# Side-chain swaps in a nanobody against a DinB family protein

Target, a DinB family protein from Bacteroidota: MGIKQSFLTEFEKEIASTKKLIACIPNDKWDWKPHEKSMSLGELAKHITELTSWTANITEKDKLNFHTDYAPLTATTAAELLDLLDQYQALCKNALENFDDNRWMENWALTAGDHVIANLPKVVANRFIVNNHIYHHRGQLSVYLRILDVPIPGMYGPSADESKKSL

Starting nanobody, numbered sequentially along the chain: QVQLQESGGGLVQAGGSLRLSCAASGYLPSNTYRGWYRQAPGKEREFVAAIYYEGKTDYADSVKGRFTISRDNAKNTVYLQMNSLKPEDTAVYYCAALPLEDFHLFYWGQGTQVTVSS

Backbone model:
């Protein structure tokens, strides 16, 4: 199994799980924070969602420049984020399927104008900046929802809200 | 972790000037990128100005020569001096910080409204 097929398999499974969790977000709690130093629920959800799209840039481009290539999401509802995730799923699946596996060690740069924030092999960028980062924040999102008393789905096994066994 | 608070927005007539301020609270490393972005109704948030670690600055083409970003490290505050304001500068202005060790995670202020009337 080549590296792109491994990422494609991971992407399809993980975006399905991300969508299940995003779908649980109560829109009337969009601005709620667990602590004043924390992201709001909406900010966290938007950050998870926008990171999902970065796989396409990493595979198709040589850099992402925050001055020209970035706009933060303005979504205010879970439904808007789910629509974006559907679009990003199609975009990133196509980008990964068309990617040449020999290019994973080519560099990709994250910049803000002339300032270089990171310059990494594409495989490292897709692993750390995108995938690992999404999973980190997705863990935070499940805790946010638990604090808000929202039932949550299981990610890698059933949650307490899903423990349904025949008795 | 970092809280950013904008001030100095308001209503101004075309050709006028405003000065925006963005104070940071909490820990902000000395090599932190600081910037201003803006969002007009129905548009995406766009880059306006940035000041880098060594004081080098960058500007969007639409504001070059009219806007000046500056920083006061002692007050942990960045400023945006906006001169020769035009109606198309009407937007919510957001200050931003991008700490180097927190890849691509922007800290944003709540925004301040700037309205330029003809």
């Amino acid at each position: 199994m080549g590296i792109k097929q491994s990422f494609l398999t991971e992407f399809e499974k993980e975006i399905a799980s991300t969508k299940k969790l995003i779908a649980c977000i109560p829109n009337d709690k969009w601005d709620w924070k667990p602590h004043e130093k924390s992201m709001s629920l909406g900010e966290l959800a938007k950050h998870i969602t926008e990171l999902t799209s970065w796989t396409a840039n990493i595979t198709e481009k040589d850099k992402l420049n925050f001055h020209t290539d970035y706009a933060p999401l303005t979504a205010t509802t879970a439904a808007e984020l789910l629509d974006l995730l559907d679009q990003y799923q199609a975009l990133c699946k196509n980008a990964l399927e068309n990617f040449d596996d020999n290019r994973w060690m080519e560099n990709w740069a994250l910049t803000a104008g002339d300032h270089v924030i990171a310059n990494l092999p594409k495989v490292v960028a897709n692993r750390f900046i995108v995938n690992n980062h999404i999973y980190h924040h997705r863990g935070q999102l499940s805790v946010y929802l638990r604090i808000l008393d929202v039932p949550i789905p299981g990610m890698y096994g059933p949650s307490a809200d899903e423990s349904k066994k025949s008795l | 972790q970092v809280q950013l608070q904008e001030s100095g927005g308001g209503l101004v007539q075309a050709g006028g000037s405003l000065r925006l301020s963005c104070a940071a609270s909490g820990y902000l490393p000395s090599n932190t990128y600081r910037g201003w972005y803006r969002q007009a109704p129905g548009k995406e948030r766009e880059f306006v100005a940035a000041i880098y670690y060594e004081g080098k600055t960058d500007y969007a083409d639409s504001v070059k020569g009219r806007f000046t970003i500056s920083r006061d490290n002692a007050k942990n505050t960045v400023y945006l001096q906006m001169n020769s304001l035009k109606p198309e500068d009407t937007a919510v202005y957001y200050c931003a910080a991008l700490p180097l060790e927190d890849f691509h995670l922007f800290y944003w202020g709540q925004g301040t409204q700037v309205t330029v009337s003809s």

All structures and changes in binding described here were computed, not measured.

## Tyr33→Arg + Asp58→Thr

Placed in the starting nanobody, these swaps were predicted to be highly unfavorable to binding. Tyr33 in CDR1 and Asp58 in CDR2 had both hydrogen-bonded to and packed against target His67, and Tyr33 had also touched target Ala112. The mutant could not be reliably positioned, perhaps because His67 lost both partners at once, and it was discarded.

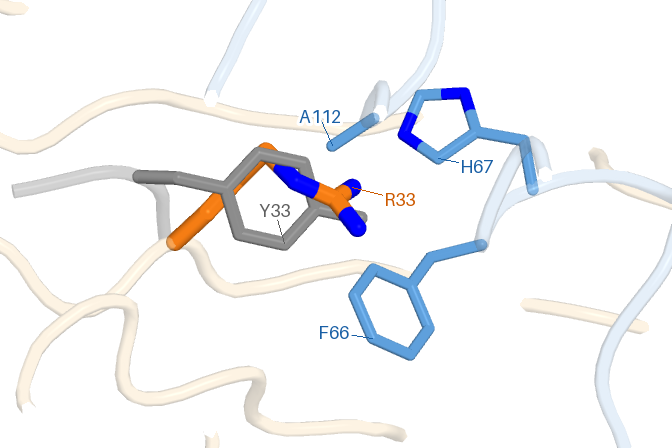
Tyr33→Arg near target Phe66, His67 and Ala112, with the old side chain gray, the new one orange and target residues blue. In every panel, a dashed line is a polar contact in that particular model; a bond that most other predictions lack is treated as absent in the text.

## Tyr33→Glu + Phe103→Tyr + Leu105→Phe

These substitutions greatly enhanced predicted affinity. Glu33 preserved the hydrogen bond to target His67, while Tyr103 in CDR3 kept its nonpolar contacts and added target Phe128 and a backbone hydrogen bond to His133. Leu105 had rested on target Met39, whereas Phe105 lay among His47, Trp54, Phe66, Leu110 and His133. Filling this largely aromatic pocket plausibly helped, although no swap was tested alone. The mutant became the running best.

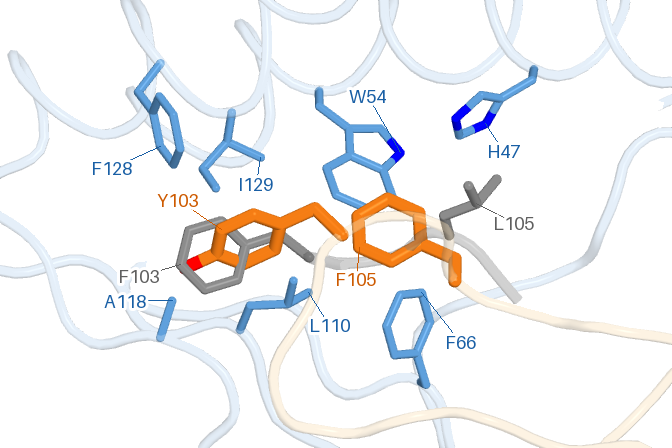
Phe103→Tyr + Leu105→Phe beside target Trp54, Phe66, Leu110 and Ile129.

## Leu100→Ile + Tyr103→Ser + Phe105→Glu

Applied to the running best, this combination was predicted to be detrimental. Ile100 still packed on target His115 and Ile117, but Ser103 made no lasting contact. Glu105 hydrogen-bonded to target His137 and, of the pocket residues, retained only His47. One new polar bond apparently could not replace two rings, and the swaps were dropped.

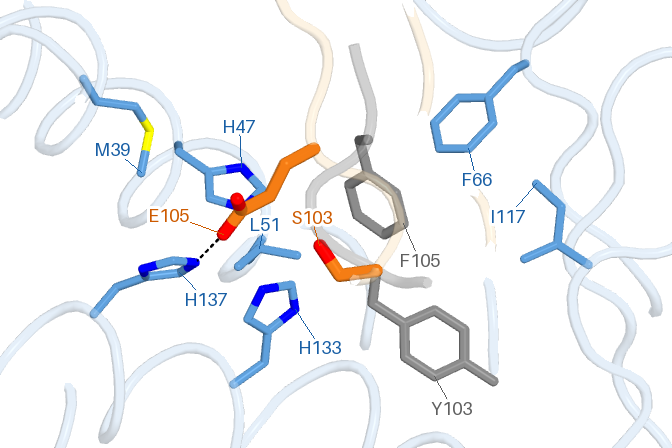
Phe105→Glu + Tyr103→Ser near target His47, Phe66, Ile117 and His137.

## Leu100→Ala + Asp102→Thr + Phe105→Leu

In the model, these swaps proved unfavorable to binding. Ala100 only grazed target His115 and Ile117, and Thr102 lost the faint contact Asp102 had made with Ile117. Leu105 packed on target His47 alone. Smaller side chains probably left too much nonpolar surface uncovered, so the running best stood.

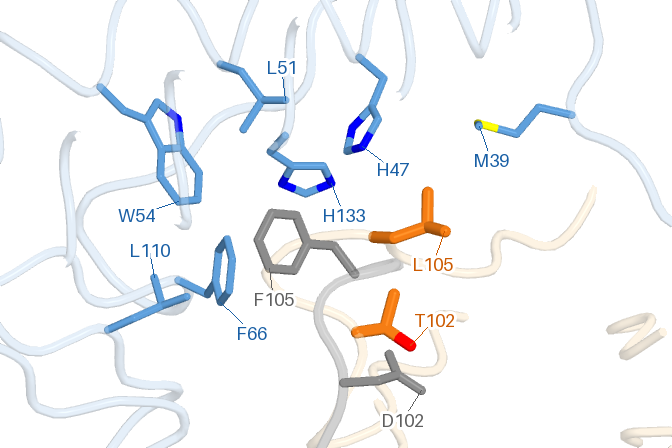
Phe105→Leu + Asp102→Thr near target His47, Trp54, Phe66 and Leu110.

## Leu98→Ile + Leu100→Ile

These CDR3 substitutions reduced predicted affinity and were not kept. Like the leucines before them, Ile98 packed on target Phe66, and Ile100 on His115 and Ile117. The contacts did not explain the loss, though isoleucine's branch near the backbone may have suited the loop less well.

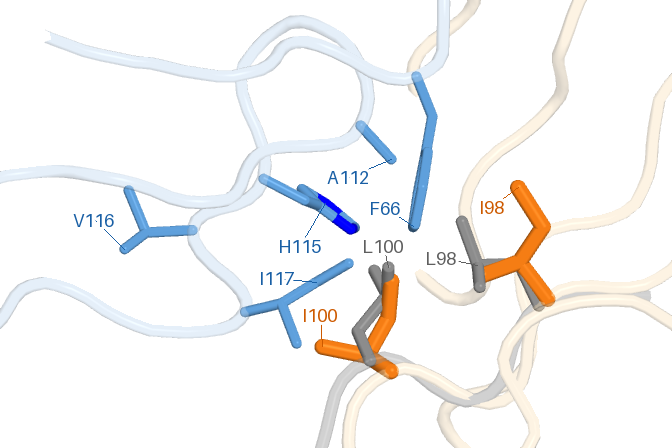
Leu100→Ile + Leu98→Ile beside target Phe66, His115 and Ile117.

## Tyr52→Thr + Tyr53→Arg

This CDR2 pair was predicted to be beneficial. Tyr52 had hydrogen-bonded to the backbone of target Ala112 and Asp114 and packed on His115, yet neither new residue made steady contact. Elsewhere, nanobody Tyr37 reached target Pro72, and the backbone of nanobody Leu100 bonded to His115. The gain may therefore have been indirect. Both swaps entered the running best.

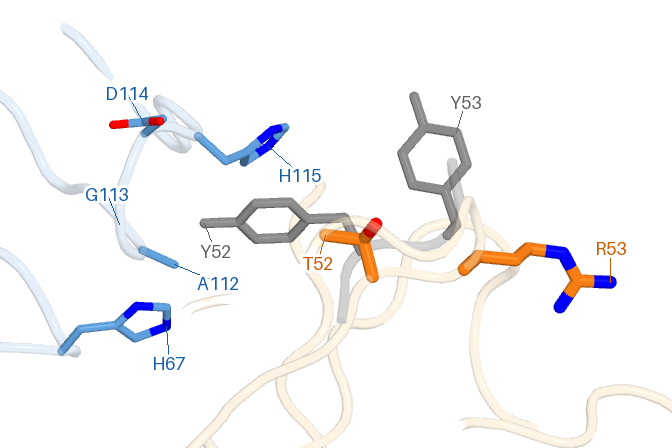
Tyr52→Thr + Tyr53→Arg near target Ala112, Asp114 and His115.

## Asp58→Glu + Pro99→Asp + Tyr103→Phe + Phe106→Arg

The calculations found this set favorable to binding, and the nanobody shifted on the target. Phe103 now occupied the pocket of target Trp54, Phe66, Leu110, Ile117, Ile129 and His133. Phe106 had packed on target Phe66 and Tyr70; Arg106 instead formed a salt bridge with Glu43, hydrogen-bonded to the backbone of Lys37 and Ser38, and lay against Met39.

Glu58 bonded to the backbone of target Asp114 despite their like charges, while Asp99 made no steady contact. The unchanged nanobody Asp102 gained hydrogen bonds to target His47. Pairing a buried ring with well-matched polar groups may explain the gain, and all four swaps were carried forward.

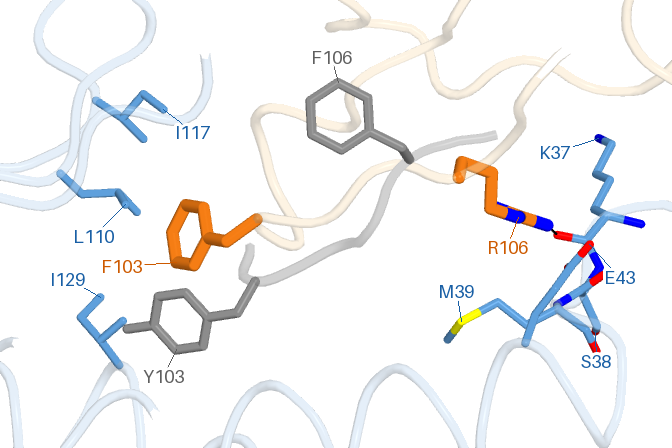
Tyr103→Phe + Phe106→Arg near target Lys37, Glu43, Leu110 and Ile129, with the old binder laid onto the new pose.

## Leu100→Pro + Asp102→Phe + His104→Asp + Arg106→Asn

These substitutions sharply reduced predicted affinity and left no dependable model of the complex. They removed Asp102's hydrogen bonds to target His47, His133 and His137, as well as Arg106's salt bridge. They also replaced Leu100 and His104, which had packed on target His115 and Ile117 and on Met39 and His47, respectively. No single cause could be assigned, and none was kept.

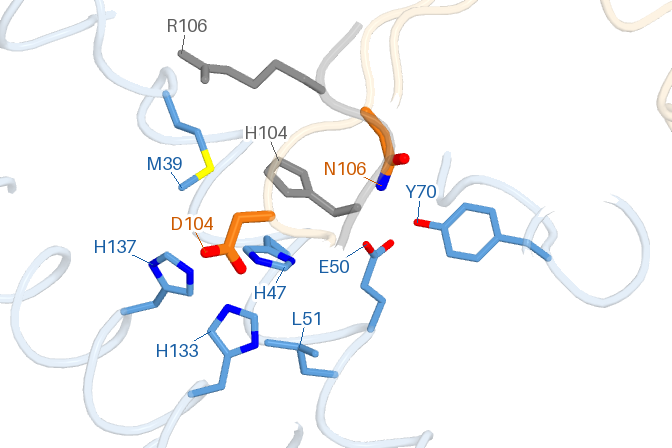
His104→Asp + Arg106→Asn near target Met39, His47 and Glu50, with the mutant laid onto the earlier pose.

## Phe105→Leu + Arg106→Tyr

This pair was predicted to be highly detrimental. Phe105 had been packing on target Phe66 and Tyr70, but Leu105 found no stable partner. Tyr106 took over that surface, leaving behind arginine's bonds to target Lys37, Ser38 and Glu43. One ring was thus replaced while a polar anchor was lost, a likely reason for the decline. The running best stayed.

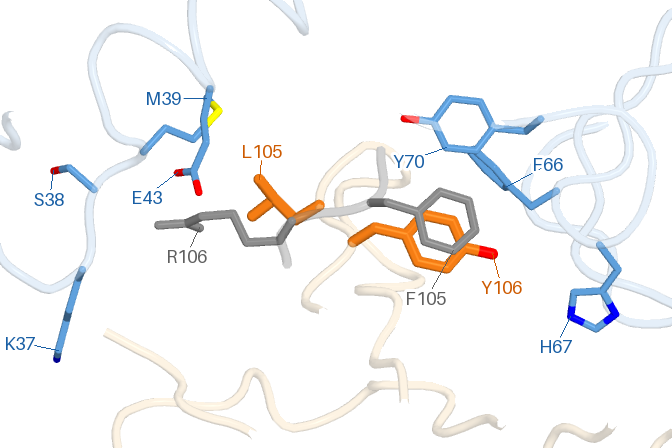
Arg106→Tyr + Phe105→Leu near target Ser38, Glu43, Phe66 and Tyr70.

## Asp102→Glu + Phe105→Gly + Arg106→Tyr

In the running best, these swaps appeared strongly unfavorable to modelled binding. Glu102 stayed among the target histidines but bonded its longer side chain to His136. Gly105 scarcely reached target Tyr70, and Tyr106 exchanged the salt bridge for contacts with Tyr70 and the Phe66 backbone. Conserving the charge at 102 did not rescue the mutant, which was set aside.

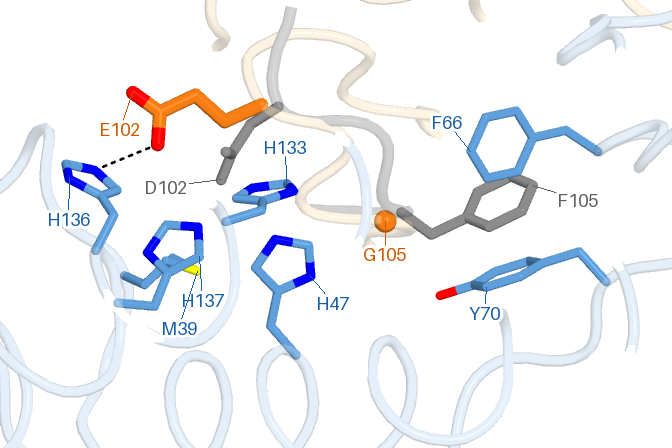
Asp102→Glu + Phe105→Gly near target His47, Tyr70, His133 and His136.

## Glu33→Arg + Leu98→Pro + Asp102→Arg

These substitutions severely lowered predicted affinity, and no trustworthy pose emerged. Two carboxylates that had bonded to target histidines became long cations, while proline replaced the leucine on target Phe66. Either charge reversal or loop strain could have been responsible. The mutant was discarded.

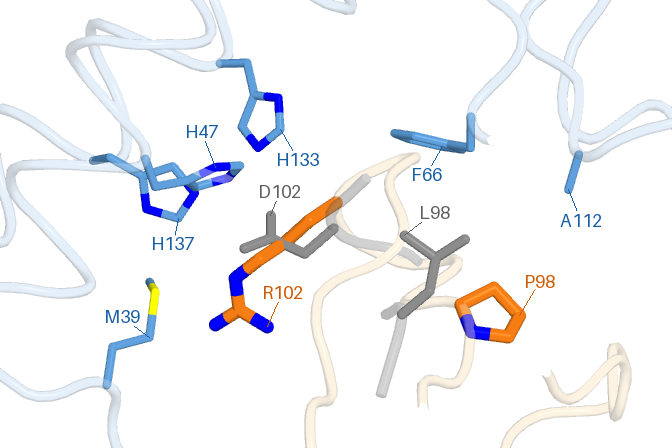
Asp102→Arg + Leu98→Pro near target His47, Phe66, His133 and His137.

## Tyr27→Gln + Glu33→His + Phe105→Trp + Arg106→Tyr

This combination was computed to be very detrimental, and the pose shifted. Gln27 in CDR1 lost the packing on target Lys37, although His33 kept the hydrogen bond to His67. Trp105 moved to target Met39 and Glu43, while Tyr106 went to Phe66 and Tyr70. The two positions had roughly traded sites, with an indole presumably a poor substitute for arginine beside Glu43. The running best was unchanged.

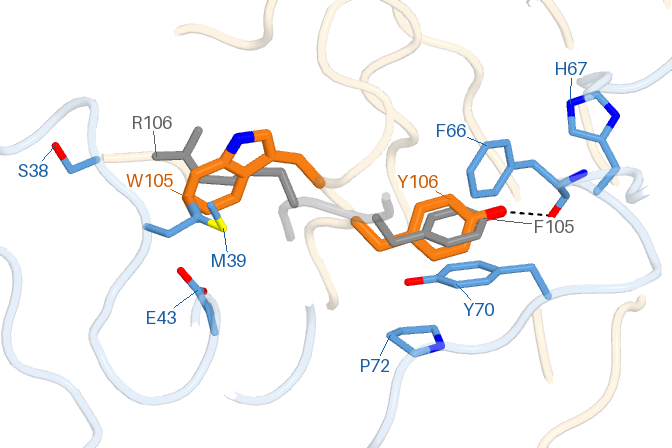
Arg106→Tyr + Phe105→Trp near target Met39, Glu43, Phe66 and Tyr70.

## Leu98→Met + Asp102→Leu + His104→Asn

The model rated these swaps as highly unfavorable to binding. Met98 still packed on target Phe66, and Asn104 hydrogen-bonded to His47. Leu102, however, only brushed target His47 and His133, and nanobody Phe103 lost contact with Trp54 and Phe66. Asp102's hydrogen bonds may have helped seat the neighboring ring. The swaps were not retained.

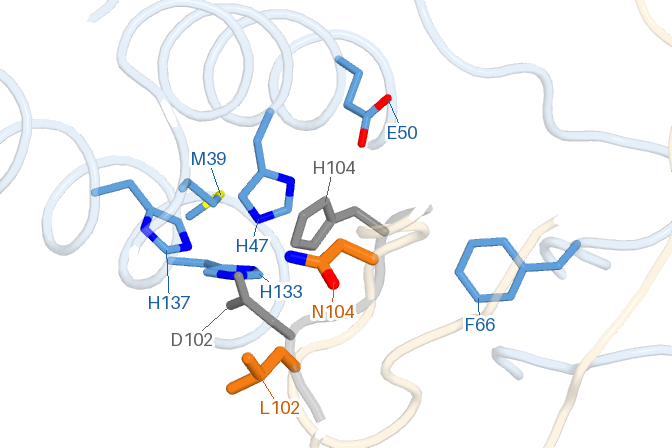
His104→Asn + Asp102→Leu near target Met39, His47, His133 and His137.

## Asp102→Tyr + His104→Tyr

These substitutions greatly reduced predicted affinity and were dropped. Tyr102 made only glancing contact with target His133, and Tyr104 with Met39 and His47. Nanobody Phe105 lost target Phe66, and Arg106 lost its salt bridge. The bulkier rings seemed to fit the histidine cluster poorly and to disturb the rest of CDR3.

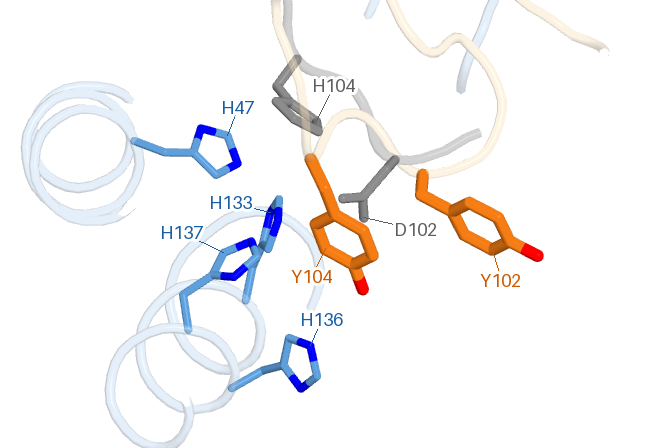
His104→Tyr + Asp102→Tyr near target His47, His133 and His137, with the old binder laid onto the new pose.

## Tyr27→Ser + Leu98→Ala + Arg106→Tyr + Tyr107→Ser

Applied to the running best, this set was predicted to be strongly detrimental. Ser27 lost target Lys37, Ala98 hardly reached Phe66, and Tyr106 merely grazed Glu43. Position 107 was marginal both before and after. Nanobody Leu100 also came away from target His115 and Ile117, suggesting a general loosening, and the mutant was abandoned.

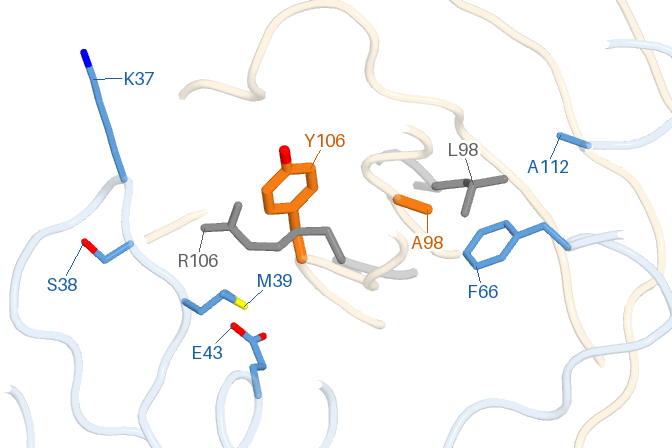
Arg106→Tyr + Leu98→Ala near target Lys37, Glu43 and Phe66.

## Tyr27→Ile + Leu100→Ile + Phe103→Leu

These swaps were modelled as very unfavorable to binding. Ile27 lost target Lys37, while Ile100 kept leucine's partners. Leu103 retained target Leu110, Ile129 and His133 but missed Trp54, Phe66 and Ile117, and nanobody Asp102 lost its bonds to His47 and His133. Leucine probably underfilled the pocket, and the running best stood.

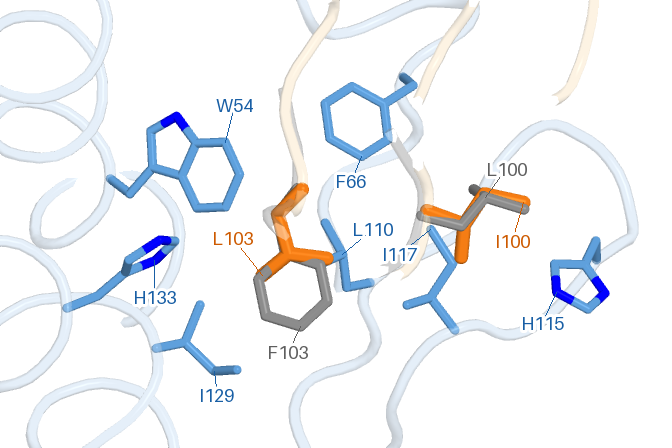
Phe103→Leu + Leu100→Ile near target Trp54, Phe66, Leu110 and Ile117.

## The final design and what the target favors

The best design arose from Asp58→Glu + Pro99→Asp + Tyr103→Phe + Phe106→Arg and also carried Glu33, Thr52, Arg53 and Phe105. Its interface was modelled with confidence, and it was predicted to bind far better than the starting nanobody.

Final nanobody: QVQLQESGGGLVQAGGSLRLSCAASGYLPSNTERGWYRQAPGKEREFVAAITREGKTEYADSVKGRFTISRDNAKNTVYLQMNSLKPEDTAVYYCAALDLEDFHFRYWGQGTQVTVSS

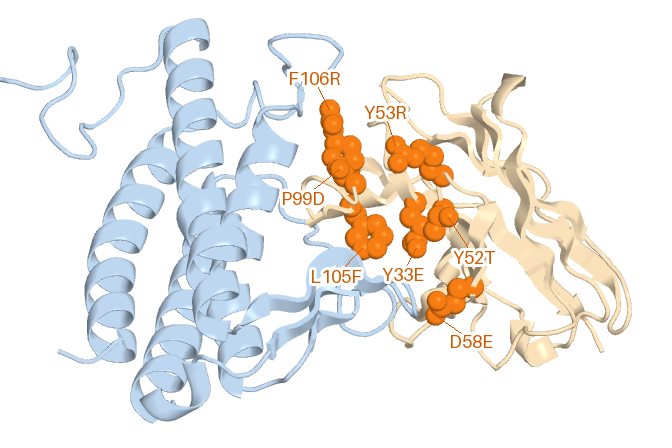
The final complex, with the target pale blue, the nanobody pale orange and side chains that differ from the start as orange spheres.

The predictions favored an interface carried mainly by CDR3. Aromatic rings suited nanobody position 103, in the target's Trp54, Phe66, Leu110 and Ile129 pocket, and position 105, against Phe66 and Tyr70. Leucines at 98 and 100 covered target Phe66, His115 and Ile117. The polar sites favored aspartate at 102 for target His47, His133 and His137, histidine at 104 beside Met39 and His47, and arginine at 106 for Glu43 and the nearby backbone. Outside CDR3, nanobody Glu33, Phe47 and Glu58 met target His67, Tyr27 met Lys37, and Trp108 met Pro72.

The predictions disfavored shrinking the rings at 103 and 105, replacing either leucine, putting arginine at 33, and giving up Asp102 or Arg106 once they were engaged. Because every mutant combined several swaps, these preferences remain inferences from recurring patterns.